# Side-chain swaps in a minibinder for a fungal SCP domain

The site on this SCP domain-containing protein from Agaricomycetes posed a mixed chemical problem. Aromatic rings lay beside polar side chains and backbone, so a binder had to cover greasy surface without stranding groups that needed hydrogen bonds.

Target sequence: MKFQGILFYAFALASVAMAAPTQEQEQEVFAAASPNDYLGPHNTFRAKHGAKPLTWSNSLAASAQAWANRCQFKHSGTRGVGENLAAGTGSFTPADGIKSWTNEAPQYNPRNPVPSHFTQVVWKSTIQVGCAVASCNGIFDPKFGKANYYVCQYSPPGNVIGQFPANVQP

Starting minibinder, 81 residues: MSILFYILKAKKKDSEEEEVYEVLYDKETKILYVINEETQVAVELSDGYKNYKSIKDFLKDVAKSILGEDYEILSFEEEEQ

In silico complex, binder last:
């Protein structure tokens, strides 16, 4: 009930989506998304954390697309991959999705490591990523419109218990 | 019953306008929602709360991270149903 009175745009603070885009801008952003739209933000952040750049995997991207198209905000259960999810309405971009994951960095404690989206993004032994976006109903109240639902899959998977000190530079 | 619900009041550091957000956390799915009239974001959270004194402090920090560095949190209070 109380969810109905609020439109929200949290990653407007990522400086990207301060205003709702026009339909054509949303379509252009969605249609123009390319591997570099995901790789750039990943690899810029990985460099700050001592990790080599990821390369793109078309097979991971296809797997991510098949999952994103189902518009279910939960992990896919795909075996042998890591996975990060994010969703937002309006102009929520690939960079916004990735920033929602990397913003978790201050929460990481190397003395008590726990898995997170951030730890998967910077996981040193992960070498490939593939991402996709779908325009989805059912993630937020219909009055907010469709959400951009981002799915990224990673190989080899990160967040392996016992391997954080070797794979995550704070 | 599995949903934690907070009202977050914040403002941009260079503005006097208060913004009000609903912050919802589903403990079973671990999905955090941060919602107002202009913004709707959902992310799945980690077990990072184990490094905090309370889950409330953890959720406040995640919500602030979603809003960004140019925001100041004015209050973060549980909404009783």

All structures and binding effects here were computed, so they are plausible estimates rather than measurements. Each variant was built on, and compared with, the best design so far, called the parent.

## 1. Lys12Leu

The predicted interaction with the target was essentially unaffected by Lys12Leu, and the parent stayed. Neither lysine nor leucine made lasting target contact from this spot in the binder's first strand, although the pose shifted.

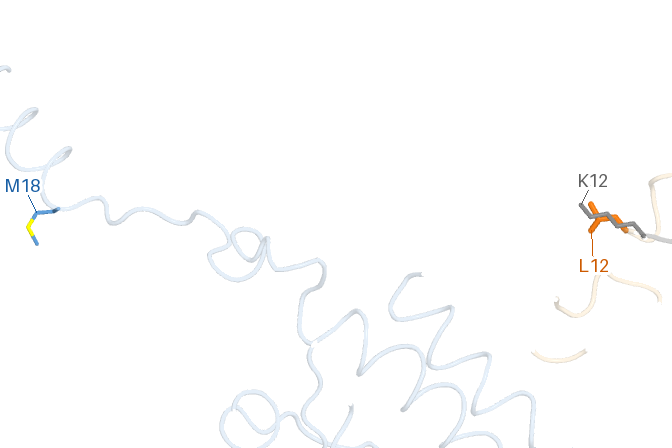
Lys12Leu with target Met18, showing the old side chain in gray, the new one in orange and the target in blue. Throughout, dashed lines are the polar contacts of just the one model drawn; the text goes by what most predictions agree on, which may be fewer bonds.

## 2. Val62Ser

Val62Ser, in the binder's helix, was predicted to favor binding, and this variant became the parent. Valine had only grazed target Gln107, whereas serine hydrogen-bonded to it in a shifted pose. A small hydroxyl-bearing side chain probably suited the glutamine amide better than a branched hydrocarbon did.

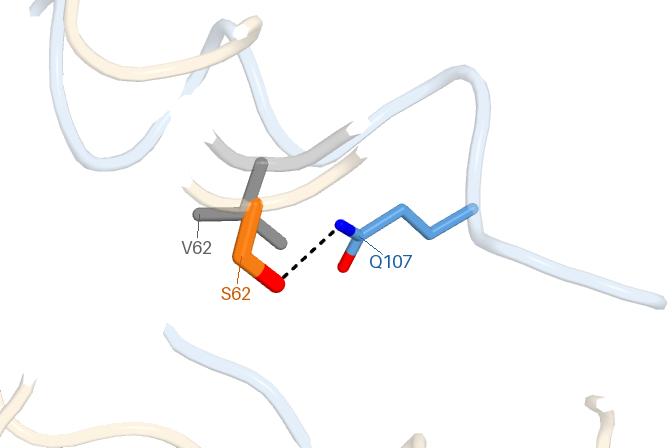
Val62Ser with target Gln107.

## 3. Gln40Leu + Asp61Tyr

With Gln40Leu + Asp61Tyr, modelled target engagement fell far below the parent's. Gln40, in the binder's fourth strand, had paired backbones with target Thr89, formed a further hydrogen bond to it, and rested against target Thr89, Phe140 and Phe144. Asp61, in the binder's helix, had merely brushed target Gln107.

The variant could not be placed reliably. Losing the glutamine amide was a plausible cause, but the bulky tyrosine may have contributed.

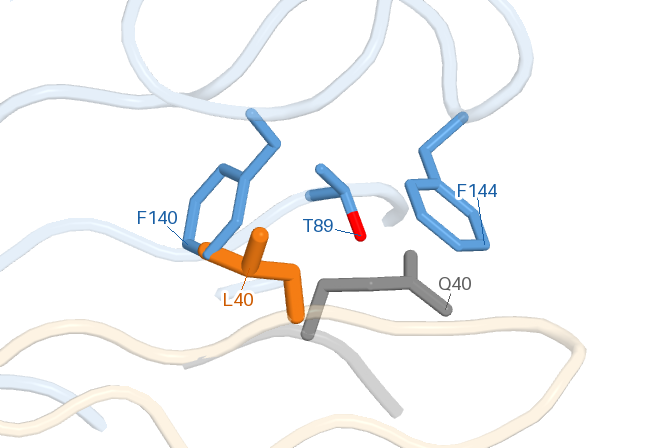
Gln40Leu overlaid on the parent's pose, with target Thr89, Phe140 and Phe144.

## 4. Ser65Thr

Taken on its own, Ser65Thr appeared to disfavor binding in the prediction. Both residues, in the binder's helix, lay against target Asn103 and bonded to it through their backbone, but only serine also hydrogen-bonded to that asparagine's backbone. Threonine added packing against target Gln107, which apparently did not repay the lost bond.

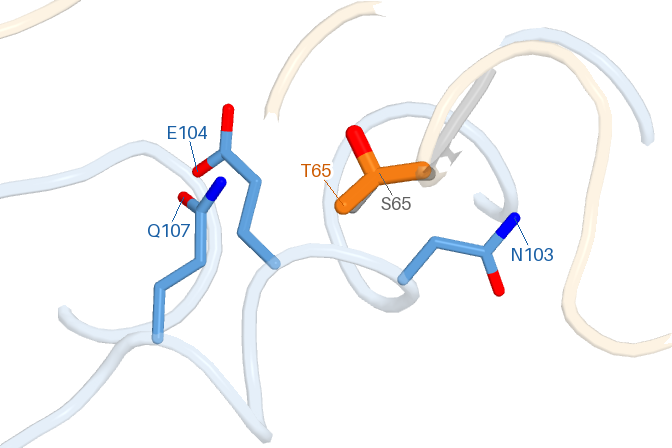
Ser65Thr with target Asn103, Glu104 and Gln107.

## 5. Gln40Thr

Gln40Thr left predicted affinity greatly diminished versus the parent. Threonine preserved the backbone pairing with target Thr89 and the contact with target Phe140, but no longer packed against Thr89 or Phe144. Binder Ile35 and Glu44 also lost their packing against target Phe140 and His75, respectively. This single swap suggested that backbone pairing was not enough, and that glutamine's longer side chain helped seat the strand.

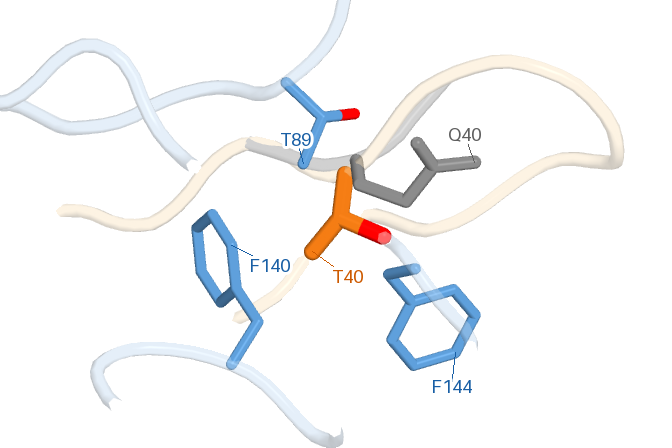
Gln40Thr with target Thr89, Phe140 and Phe144.

## 6. Glu44Val + Ile66Val

Checked in silico, Glu44Val + Ile66Val looked like an upgrade, and both swaps entered the parent. In the binder's fourth strand, Glu44 had hydrogen-bonded to and leaned on target His75. Valine instead nestled against target Phe73 and Leu85, keeping the backbone bond to target His117.

Binder position 66, in the helix, had no persistent target contact before or after. The new hydrophobic packing may have helped, but an indirect effect of Val66 could not be excluded.

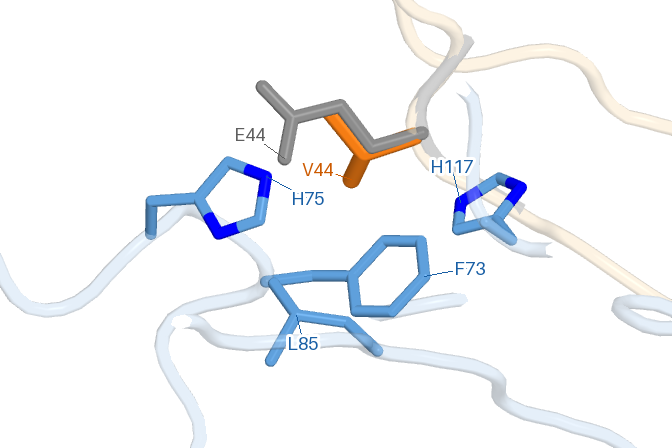
Glu44Val, with the old binder overlaid on the new pose, beside target Phe73, His75, Leu85 and His117.

## 7. Gln40Met + Val44Ala

The computed interaction suffered badly in the Gln40Met + Val44Ala variant, which had no dependable pose. Methionine offered length but no amide for target Thr89, while alanine offered less surface to target Phe73 and Leu85. Either change could have loosened the binder's fourth strand from the site.

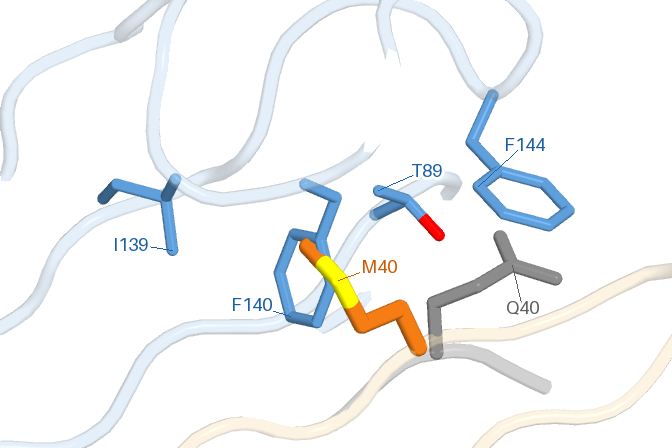
Gln40Met overlaid on the parent's pose, with target Thr89, Ile139, Phe140 and Phe144.

## 8. Ala42Asp

Ala42Asp, within the binder's fourth strand, was predicted to disfavor binding strongly. Alanine had tucked against target Phe73 and Phe140 while pairing backbones with target Ala87. No trustworthy arrangement emerged for aspartate. A larger, charged group would probably have crowded these rings and shed its water without gaining a polar partner.

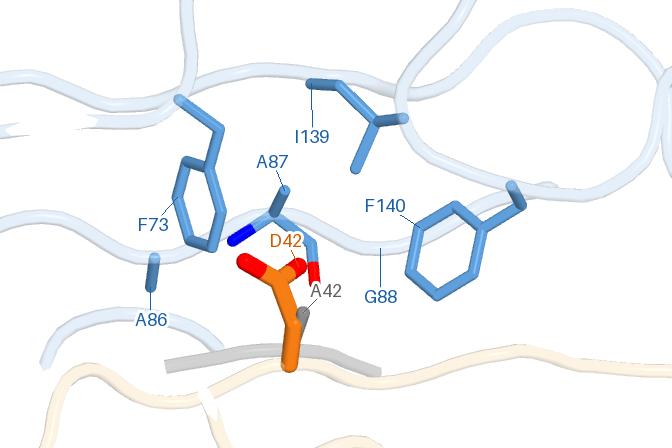
Ala42Asp overlaid on the parent's pose, with target Phe73, Ala86, Ala87, Gly88, Ile139 and Phe140.

## 9. Gln40Lys + Val44Asn

The effect of Gln40Lys + Val44Asn was a large drop in modelled engagement. Lysine kept the backbone pairing with target Thr89 and the packing against target Thr89, Phe140 and Phe144, but lacked glutamine's additional hydrogen bond. Asparagine exchanged valine's contacts with target Phe73 and Leu85 for a hydrogen bond to target His75.

The pose moved, and binder Val43 came away from target His117. Lost bonding at one position, lost packing at the other, or both may have been responsible.

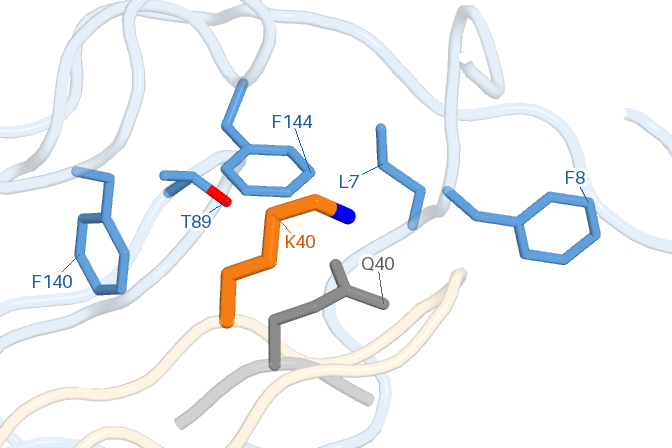
Gln40Lys with target Leu7, Phe8, Thr89, Phe140 and Phe144.

## 10. Glu37Arg + Tyr52Leu

Taken together, Glu37Arg + Tyr52Leu appeared to weaken predicted binding sharply. The binder loop residues Glu37 and Tyr52 had only skimmed target Phe144 and Gln107, respectively, yet the variant found no convincing placement. Such light contacts did not explain the loss, and the charge reversal could not be separated from removal of the ring.

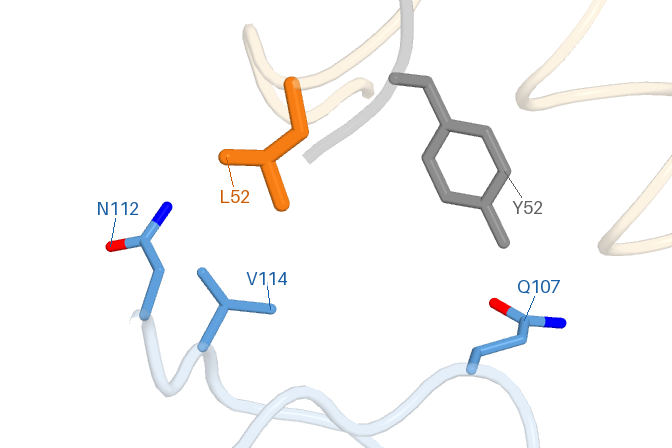
Tyr52Leu overlaid on the parent's pose, with target Gln107, Asn112 and Val114.

## 11. Ile31Leu + Asn36Ile

Expected affinity was much lower for Ile31Leu + Asn36Ile than for the parent. Ile31, in the binder's third strand, had rested on target Phe73, while binder loop residue Asn36 had scarcely reached target Phe144. The variant's pose was uncertain. Altered branching beside the ring or a less polar loop might have been costly, but neither was tested alone.

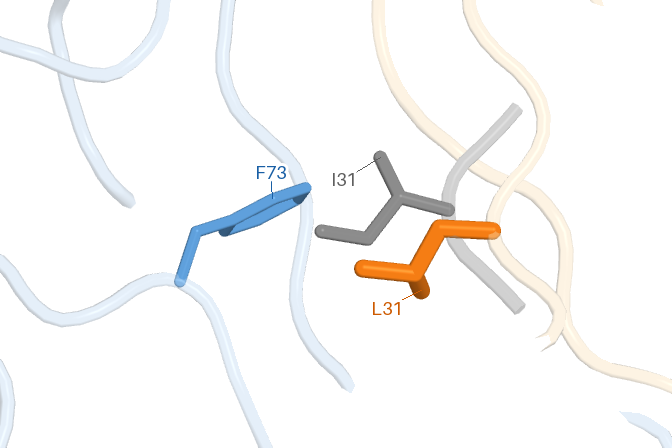
Ile31Leu overlaid on the parent's pose, with target Phe73.

## 12. Glu37Val + Phe58Leu

In silico, Glu37Val + Phe58Leu looked like a major downgrade, with no reliable binding geometry. Glu37 in the binder's loop and Phe58 in its helix had made only glancing contact with target Phe144 and Gln107, respectively, too little to account for the result. Both variants that replaced Glu37 fared poorly, but each carried another swap.

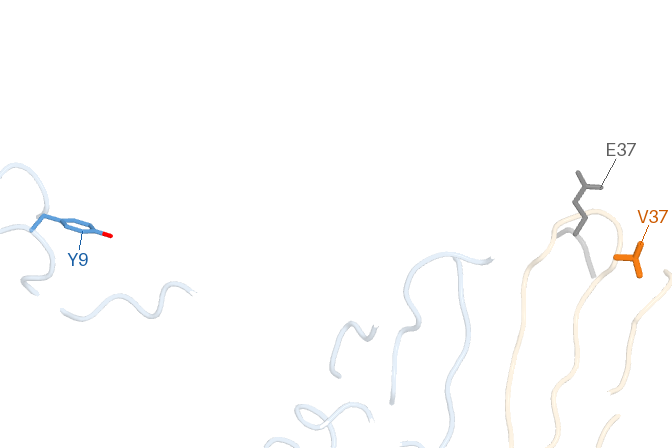
Glu37Val with target Tyr9.

## 13. Ala42Met + Asn51Ile

The predicted interaction suffered heavily with Ala42Met + Asn51Ile, and the complex could not be modelled with confidence. Methionine was probably too large for alanine's place against target Phe73 and Phe140. Binder loop residue Asn51 had also hydrogen-bonded to the side chain and backbone of target Asn112, which an isoleucine side chain could not do. Either swap offered a possible explanation.

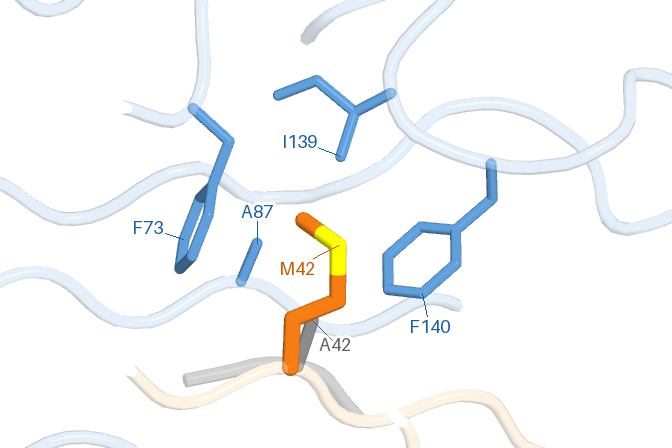
Ala42Met with target Phe73, Ala87, Ile139 and Phe140.

## 14. Glu22Val + Val43Asn

Glu22Val + Val43Asn was computed to disfavor binding by a wide margin. In the binder's second strand, Glu22 had lacked stable contact in the parent, whereas valine met target Phe8, Tyr9 and Ala12. Binder Phe5 gained contact with target Leu13, as did binder Leu24 and Tyr33 with target Val16. Binder position 43 stayed against target His117.

These contacts did not explain the decline, although asparagine's low preference for strands might have unsettled the fourth strand. More hydrophobic contact evidently did not guarantee a better design.

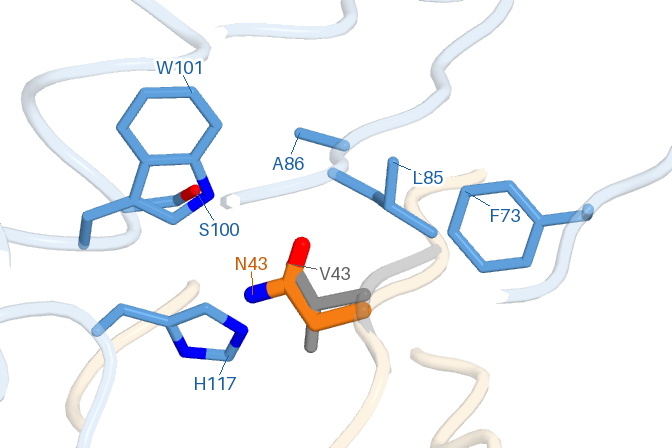
Val43Asn with target Phe73, Leu85, Ala86, Ser100, Trp101 and His117.

## 15. Val44Glu + Lys50Pro

With Val44Glu + Lys50Pro, modelled engagement improved over the parent, and both swaps were kept. The restored glutamate regained its hydrogen bond to target His75 and gave up valine's packing against target Phe73 and Leu85. In the binder's loop, Lys50 had hardly touched target Asn112, whereas proline sat against target Val114.

The pose shifted, and binder Asn51 gained a hydrogen bond to target Asn109. Binder Val43 lost contact with target His117, and binder Ser46 lost its bond to the backbone of target Pro115. Proline may have stiffened the loop in a useful shape, although its contribution was not isolated.

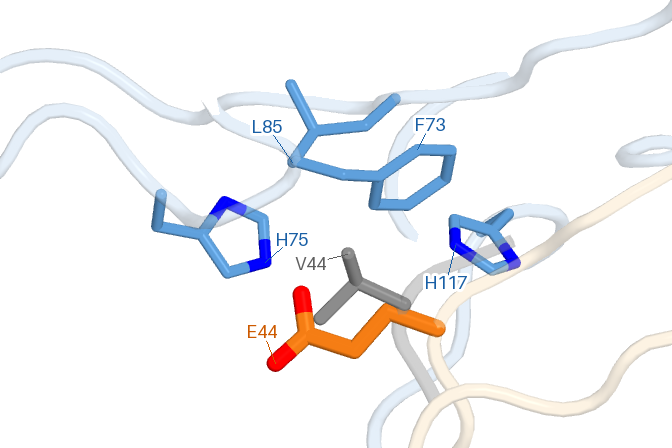
Val44Glu with target Phe73, His75, Leu85 and His117.

## The best design and what the predictions favored

Variant 15 ranked best, far above the start, with a confidently predicted interface. It carried Lys50Pro + Val62Ser + Ile66Val, with position 44 back at glutamate.

Final sequence: MSILFYILKAKKKDSEEEEVYEVLYDKETKILYVINEETQVAVELSDGYPNYKSIKDFLKDSAKSVLGEDYEILSFEEEEQ

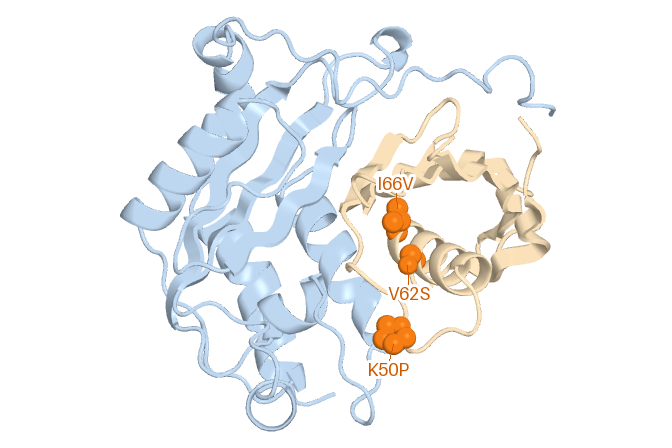
The final complex, with the target in pale blue, the binder in pale orange and side chains that differ from the start as orange spheres.

The predictions favored a binder strand that paired with target Ala87 and Thr89. Binder position 40 did best with glutamine, which combined reach with hydrogen bonding, and position 42 with small, nonpolar alanine. Around them, binder Ile31, Tyr33, Ile35 and Val41 covered target Phe73, Phe92, Phe140 and Phe144. Binder position 44 accommodated either glutamate or valine, each with different partners.

On the polar side, the predictions favored serines at binder positions 62 and 65, facing target Gln107 and Asn103. The best design also set binder Pro50 against target Val114 and binder Asn51 against target Asn109 and Asn112.

The clearest things to avoid were aspartate at binder position 42 and threonine at 40 or 65. Paired swaps argued more tentatively against other replacements for Gln40, bulk at 42, and loss of the amide at 51.